# Substitutions in a nanobody designed against a BrnT family toxin

The target is a BrnT family toxin from Alphaproteobacteria, and the sequence used may be just one domain of it. The binding site combines helical residues (S21, I22, Y24, D25), nearby loop residues (F18, D19, F26 to T30), a pair of strands and their connecting loop (N50 to V55, Y57), and R75 on another strand.

Target sequence: MLEWDENKSRKCLEDQGFDFSIAYDFDFTTAVIFTDDRKDYGEIRYKAFNMIGIVLYNVVFTRRGENIRIISIRRVHKKEGKHYGF

Starting nanobody: QVQLQESGGGLVQAGGSLRLSCAAAGRTDSIQSMGWFRQAPGKEREFVGTMYRRSGSTYYADSVKGRFIISRDNAKNTVYLQMNSLKPEDTAVYYCAATVLPRGSPRREDYWGQGTQVTVSS

Predicted complex (target, then binder):
């Protein structure tokens, strides 16, 4: 189950033309995932990369029990995607 | 497997409108996105736009943004391409495409329709 801060989702829509609901189309099970443990966030954060259709996305998330909490989403340009095998 | 059937192509005058349809059959529950590509004579196939299955979010090529609108009818497993303010340069064969992520498979698969001709006359 996905959850997120609605203000951040709305800002994403304003800034990038999509809100966090696109995470329902994102396949976490086949994503390339990194952990970010260099800062003490009080919880572990993950950076996931995967395609939705022909567009590459980066989803930053954390786990809250059985839920995935979306922190941010952005589109990833082709040049950057090559660094992650895309 | 997924089968795609386009319809709605034809001849239209510049400034006019046309709506294409693409019906999906088969394992449609594995579809991640459905969308449209086009190929004009002597040119490479180019992306037009797509719609994501779950969110319904759309993404368009800059050349058609604001003029073309993708919509869907989930009950019919059908996506539409509403083409407005058509120009002669929109003349092309339009292909429906689906990206499929099958359950139990790590690989994404692409499926294509056979294409439908759109001709925009001056």
């Amino acid at each position: 189950m996905l959850e997120w801060d609605e203000n951040k989702s709305r800002k994403c829509l304003e800034d990038q033309g999509f809100d966090f609901s696109i995470a329902y189309d994102f396949d976490f099970t086949t994503a390339v995932i990194f952990t970010d443990d260099r800062k003490d966030y009080g919880e572990i954060r993950y950076k996931a990369f995967n395609m939705i259709g022909i567009v590459l996305y980066n989803v930053v998330f954390t786990r809250r029990g059985e839920n995935i909490r979306i922190i941010s989403i952005r589109r990833v340009h082709k040049k950057e995607g090559k660094h992650y095998g895309f | 497997q997924v089968q795609l059937q386009e319809s709605g192509g034809g001849l239209v005058q510049a400034g006019g409108s046309l709506r294409l349809s693409c019906a999906a059959a088969g394992r449609t529950d594995s579809i991640q996105s459905m969308g449209w590509f086009r190929q004009a004579p002597g040119k490479e196939r180019e992306f037009v736009g797509t719609m994501y299955r779950r969110s319904g979010s759309t993404y368009y090529a800059d050349s058609v943004k604001g003029r073309f609108i993708i919509s869907r009818d989930n009950a019919k497993n059908t996506v539409y391409l509403q083409m407005n303010s058509l120009k002669p340069e929109d003349t092309a064969v339009y292909y429906c495409a689906a990206t499929v992520l099958p359950r139990g498979s790590p690989r994404r698969e692409d499926y294509w329709g056979q294409g439908t001709q759109v001709t925009v006359s001056s």

Both chains are numbered sequentially, so nanobody positions do not follow an antibody numbering scheme. All structures and effects on binding described here are computational predictions, not measurements. Each variant is made from the best design so far and compared with it.

## 1. S55A

Binder S55, in CDR2, lies against target I22 and hydrogen-bonds to target D25 through both its side chain and its backbone. Changing it to alanine is predicted to destabilize the complex severely, and the starting design is retained. The variant cannot be placed reliably on the target. Alanine lacks only the hydroxyl, which suggests that this group's bond to D25 is important.

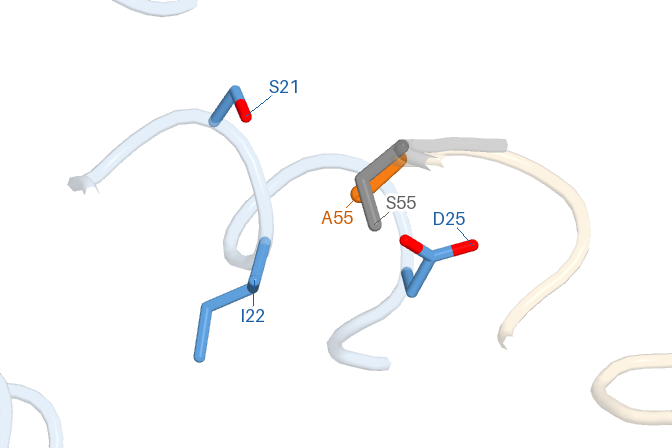
S55A near target S21, I22 and D25, with the old side chain gray, the new one orange and target residues blue. These views use one predicted model apiece and draw its polar contacts as dashes; the text counts only contacts that most of the models share.

## 2. S57I+D110V

In the binder, S57 of CDR2 only grazes target S21 and I22, while D110 of CDR3 makes no lasting contact. The predicted effect of the pair is positive, and both substitutions are carried forward. I57 rests on target F18 and I22, V110 makes no steady contact, and binder R108 gains a hydrogen bond to target N50. Covering a hydrophobic patch with isoleucine is a plausible explanation, although neither substitution is tested alone.

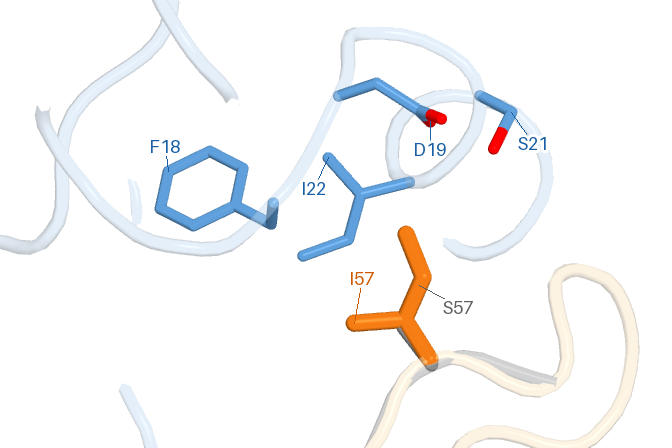
S57I with target F18, D19, S21 and I22.

## 3. T99I

Binder T99, in CDR3, sits against G53 in the target's loop between strands. Isoleucine here is predicted to be highly advantageous and joins the best design so far. It keeps the G53 contact and also reaches target I54. Both threonine and isoleucine are β-branched, so the likely gain is a longer, nonpolar side chain that meets I54 with little change in local geometry.

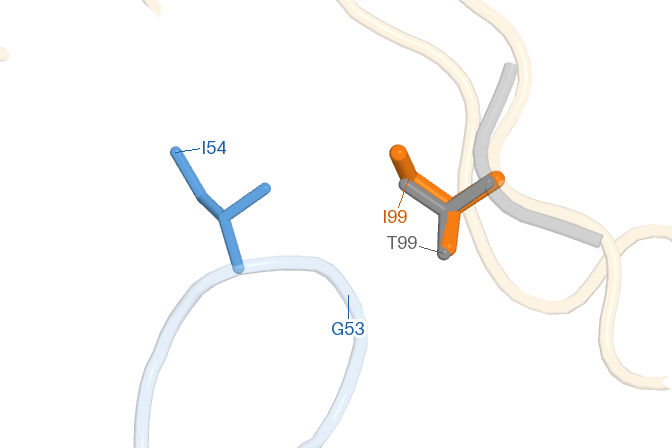
T99I with target G53 and I54.

## 4. P106M+R108V

Both positions are in the binder's CDR3. P106 touches target T30, and R108 lies along target M51, hydrogen-bonding to its backbone and to N50. Together the substitutions are expected to hurt binding badly, and they are dropped. No dependable binding mode emerges. Valine cannot supply arginine's side-chain hydrogen bonds, and losing proline may loosen the loop, but their contributions cannot be separated.

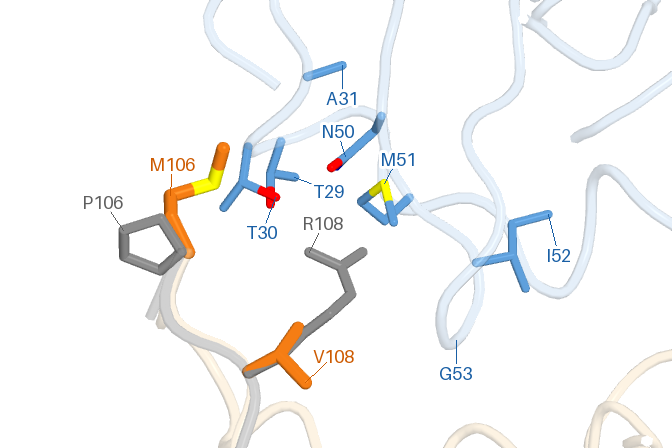
P106M+R108V with target T30, N50, M51 and neighbouring residues.

## 5. R108P

Here binder R108, with its contacts to target N50 and M51, is replaced on its own. The predicted effect is strongly negative, so arginine stays. The position of the bound variant is uncertain. As with valine, the long hydrogen-bonding side chain is gone, which points to a need for it, though proline could also distort the CDR3 backbone.

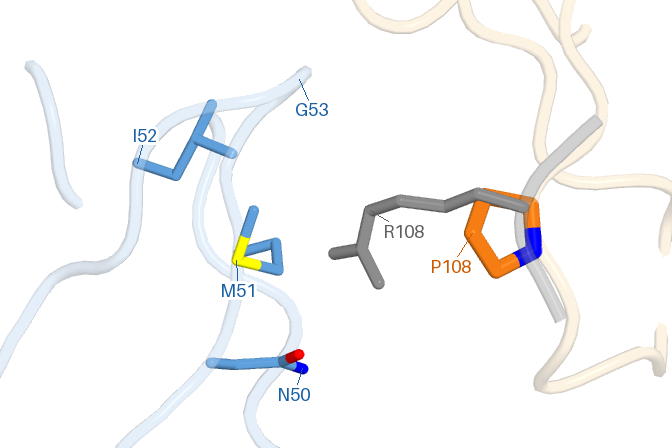
R108P with target N50, M51, I52 and G53.

## 6. Y59N

The ring of binder Y59, in CDR2, leans on target V55 and R75. Asparagine is predicted to be very damaging and is not kept. The model offers no trustworthy arrangement of the two proteins. A short, polar amide probably cannot replace the broad surface that tyrosine presents to the valine and the long arginine side chain.

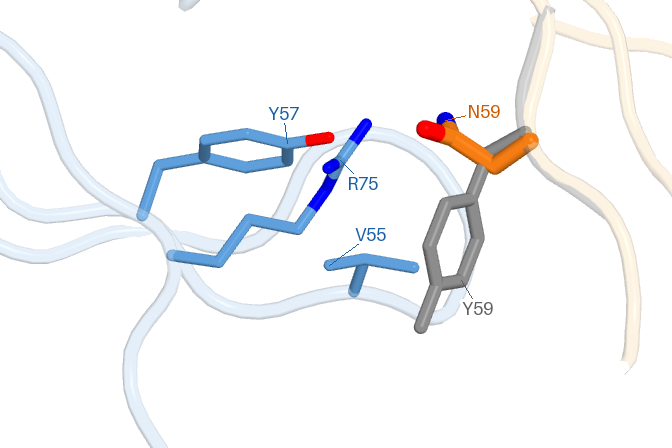
Y59N with target V55, Y57 and R75.

## 7. S33Y+I57L

Binder S33, in CDR1, makes only glancing contact with target G53, while binder I57 covers target F18 and I22. This variant is predicted to destabilize the complex greatly, and neither substitution is adopted. Its contacts cannot be assigned reliably. Tyrosine may be too bulky beside G53, and leucine is the more conservative change, but the pairing leaves the cause open.

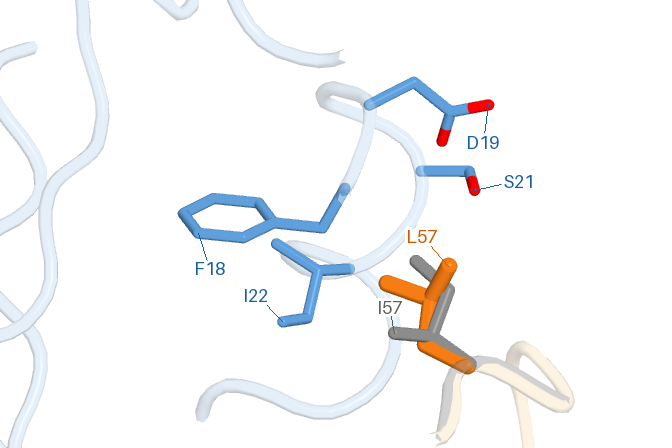
I57L with target F18, D19, S21 and I22.

## 8. S55I

In the best design so far, binder S55 holds target D25 through side-chain and backbone hydrogen bonds. The predicted effect of isoleucine is heavily negative, and serine remains. No convincing complex is obtained. Like alanine, isoleucine has no hydroxyl to offer the carboxylate, and its extra hydrophobic surface apparently does not compensate.

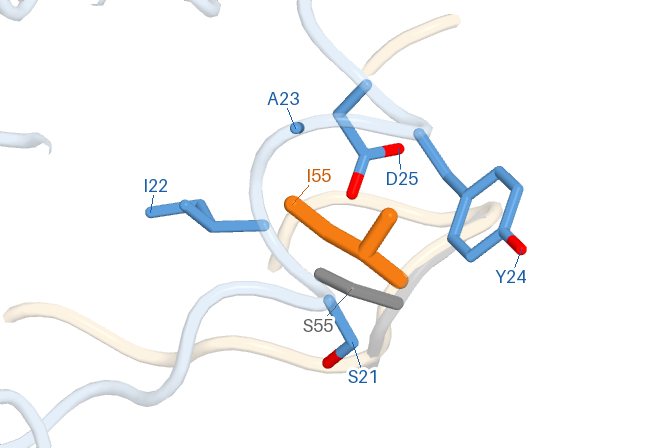
S55I with target residues S21 to D25.

## 9. I99R

Binder I99 contacts target G53 and I54. Arginine is expected to hurt considerably, so isoleucine is retained. The variant has no well-defined placement. A long, charged side chain is probably ill suited to a spot that accommodates compact threonine and favors nonpolar isoleucine.

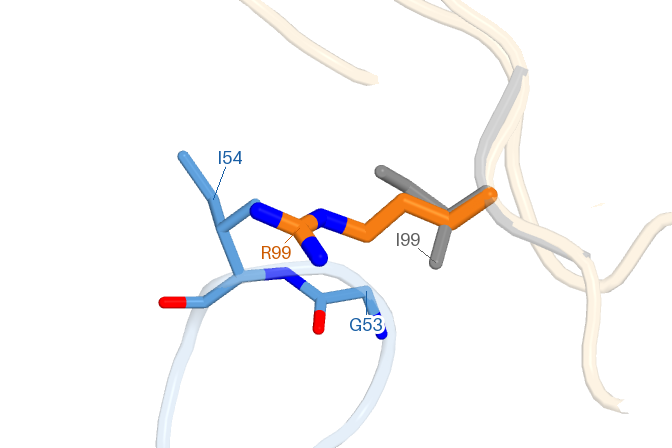
I99R with target G53 and I54.

## 10. Q32S

Binder Q32, in CDR1, hydrogen-bonds to the backbone of target D25 and G53 and rests against target I52. Serine is predicted to be severely damaging and is discarded. It merely brushes G53. Elsewhere, binder P106 loses its contact with target T30, and binder R108 its hydrogen bond to the target M51 backbone. Glutamine seems to bridge the two halves of the site, a span too long for serine, and its loss may unsettle CDR3 as well.

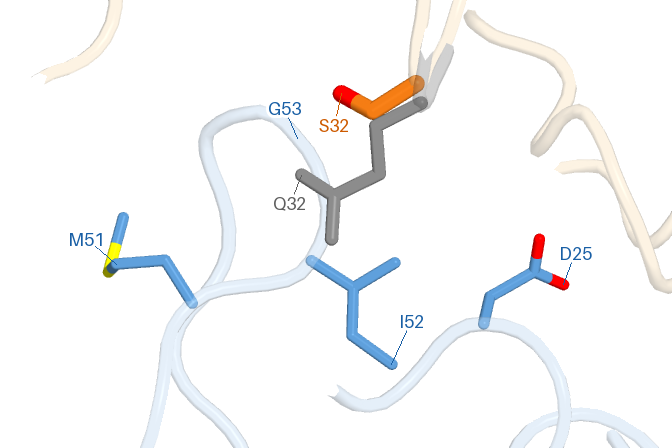
Q32S with target D25, M51, I52 and G53.

## 11. L101K

Binder L101, in CDR3, places a hydrophobic side chain against the acidic target residue D27. Lysine is predicted to stabilize the complex and is carried forward. K101 forms a salt bridge with D27 and a hydrogen bond to target T30. Binder R103 now also touches D27 and hydrogen-bonds to the backbone of target Y24 and F26, while binder P106 leaves T30. Charge complementarity probably explains the gain, helped by the altered CDR3 contacts.

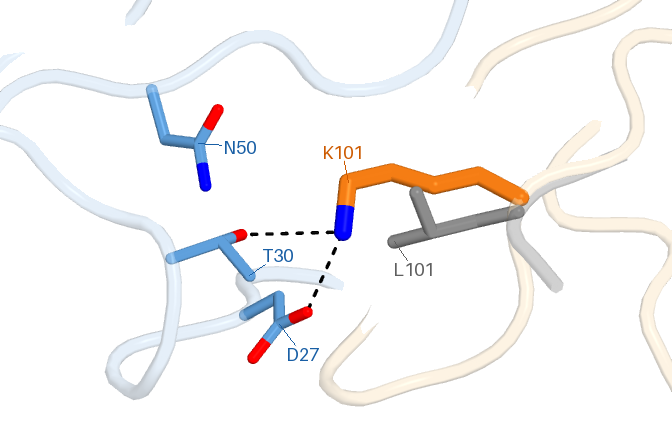
L101K with target D27, T30 and N50.

## 12. I57N

The isoleucine at binder position 57 lies over target F18 and I22. Asparagine is predicted to be tolerated, with essentially no change, and the best design so far keeps isoleucine. N57 preserves those contacts and adds hydrogen bonds to target S21 and to the side chain and backbone of target D19. Binder S55 also comes to touch S21. The new bonds may only repay the cost of desolvating an amide and giving up hydrophobic surface.

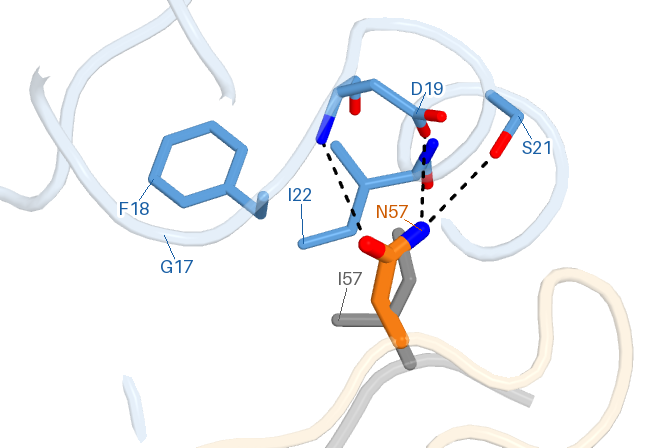
I57N with target F18, D19, S21 and I22.

## 13. Y59M

Binder Y59 spans target V55 and R75. The predicted effect of methionine is negative, and tyrosine is kept. M59 still meets R75 but no longer contacts V55. Methionine appears to replace part of the ring's nonpolar surface, which would explain why it fares less poorly than asparagine did.

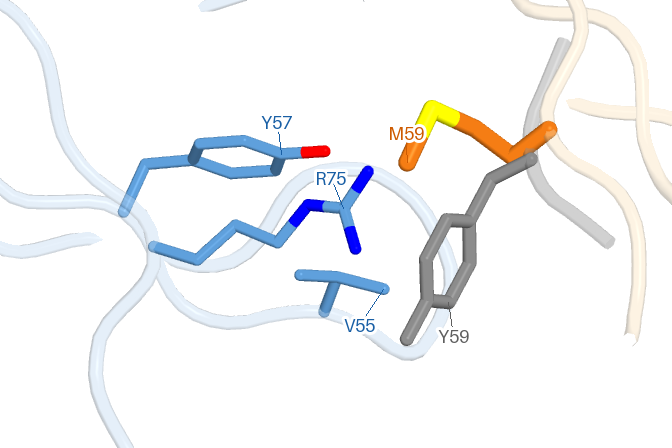
Y59M with target V55, Y57 and R75.

## 14. Y52N

Binder Y52, in CDR2, nestles among target I22, D25, I52 and Y57 and hydrogen-bonds to that target tyrosine. Asparagine is predicted to destabilize the complex sharply and is not adopted. How the variant would bind is unresolved. Although it can form hydrogen bonds, asparagine is probably too small and polar to fill the space between the target's helix and strands.

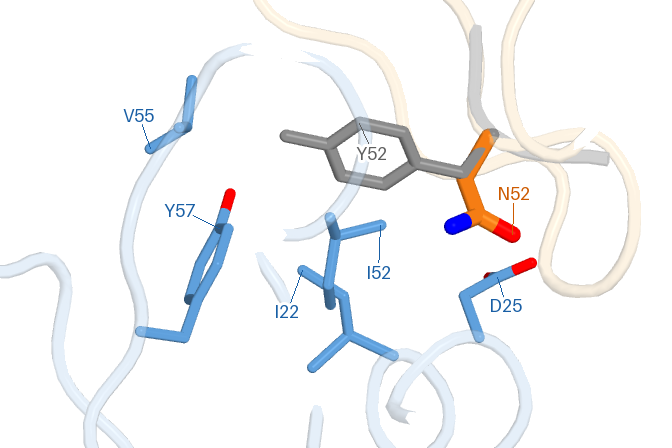
Y52N with target I22, D25, I52, V55 and Y57.

## 15. S55W

Tryptophan replaces binder S55, the hydrogen-bonding partner of target D25. The substitution is expected to hurt greatly, leaving the best design so far unchanged. No reliable bound structure results. The indole may crowd the target helix, but since small alanine is also strongly disfavored, loss of the hydroxyl is the simplest shared explanation.

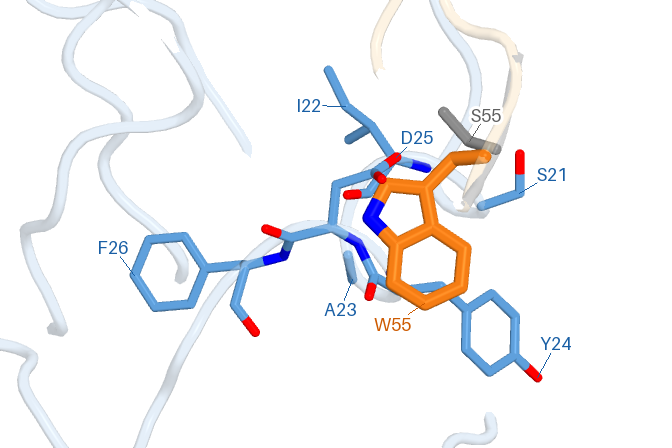
S55W with target residues S21 to F26.

## 16. Y52R

This variant exchanges binder Y52, which contacts target I22, D25, I52 and Y57, for arginine. The predicted effect is strongly negative, and tyrosine stays. The model does not settle on a credible complex. Arginine could in principle pair with D25, but both this result and the asparagine one suggest that the largely hydrophobic surroundings call for an aromatic ring.

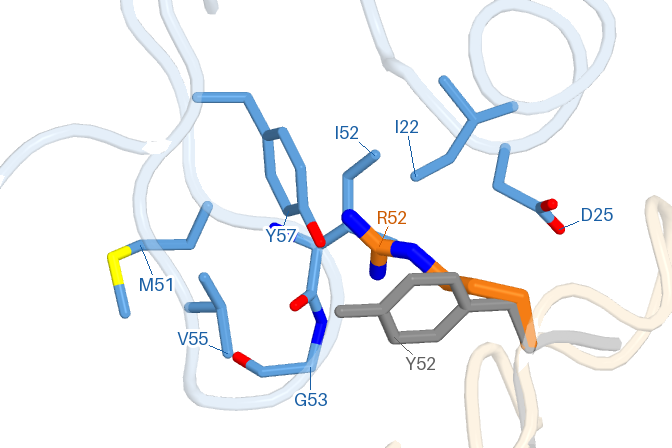
Y52R with target I22, D25, I52, Y57 and neighbouring residues.

## 17. I57E+S105H

Binder I57 sits on target F18 and I22, and binder S105, in CDR3, lightly touches target D27 and T30. The combination is predicted to be highly damaging and is set aside. Its binding geometry remains uncertain. Glutamate would bring a negative charge near target D19 and a hydrophobic patch, while histidine might crowd CDR3 against the target. Either could be responsible.

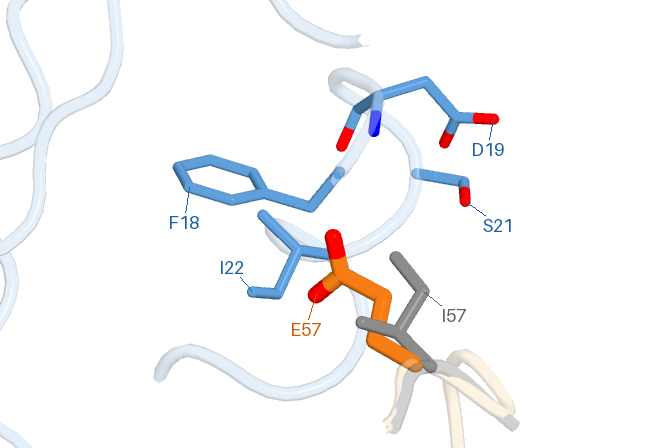
I57E with target F18, D19, S21 and I22.

## 18. I57Y+I99V

Binder I57 contacts target F18 and I22, and binder I99 contacts target G53 and I54. The pair is predicted to destabilize the complex, so both isoleucines remain. The new binder tyrosine keeps the F18 and I22 contacts and hydrogen-bonds to target R75, whereas V99 touches only G53. Losing I54 is a plausible cause, consistent with the benefit of T99I, although an effect of the tyrosine cannot be excluded.

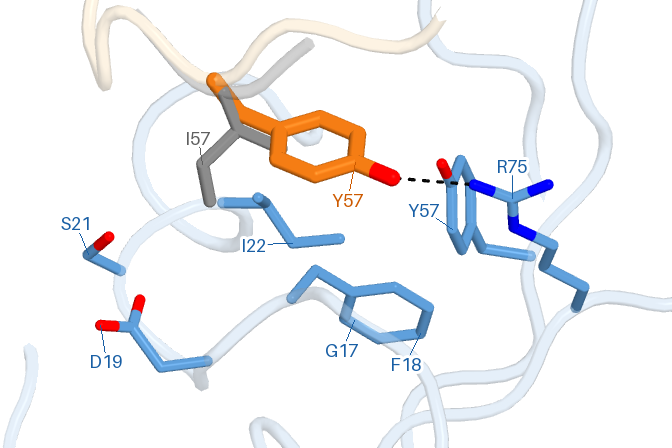
I57Y with target F18, I22, Y57, R75 and neighbouring residues.

## The best design and what the target favors

The best design overall is variant 11, which carries S57I+T99I+L101K+D110V. It is predicted to bind far better than the starting nanobody, and its interface is modelled with confidence.

Final sequence: QVQLQESGGGLVQAGGSLRLSCAAAGRTDSIQSMGWFRQAPGKEREFVGTMYRRSGITYYADSVKGRFIISRDNAKNTVYLQMNSLKPEDTAVYYCAAIVKPRGSPRREVYWGQGTQVTVSS

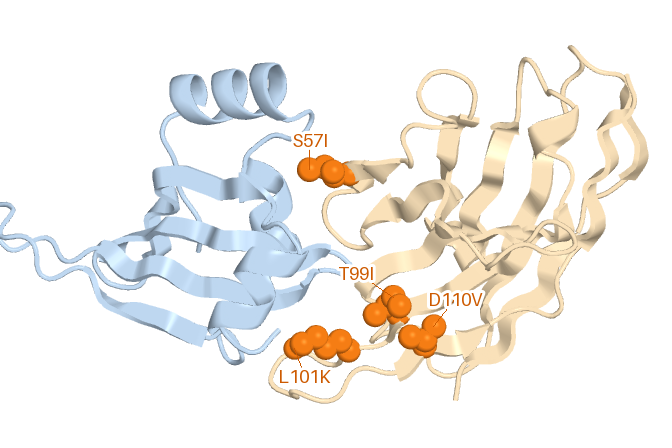
The final complex, with the target pale blue, the binder pale orange and side chains that differ from the start as orange spheres.

The predictions favor a binder that satisfies the target's acidic residues while covering the nonpolar surfaces beside them. Target D25 is served by the hydroxyl of binder S55 and the backbone of binder residues 53 to 55, and target D27 favors a positive charge at binder position 101. Binder Q32 supplies an amide long enough to link the backbones of target D25 and G53, and binder R108 offers a long hydrogen-bond donor near target M51.

Tyrosine is preferred at binder position 52, between the target's helix and strands, and at 59, over target V55 and R75. Binder position 99 favors isoleucine, which reaches target I54. Position 57 accepts either isoleucine or asparagine against target F18 and I22.

The predictions argue against removing the hydroxyl at binder position 55, shortening Q32, putting proline at 108, replacing the ring at 52 or 59, or placing arginine at 99. Extra hydrogen bonds do not by themselves guarantee a predicted gain.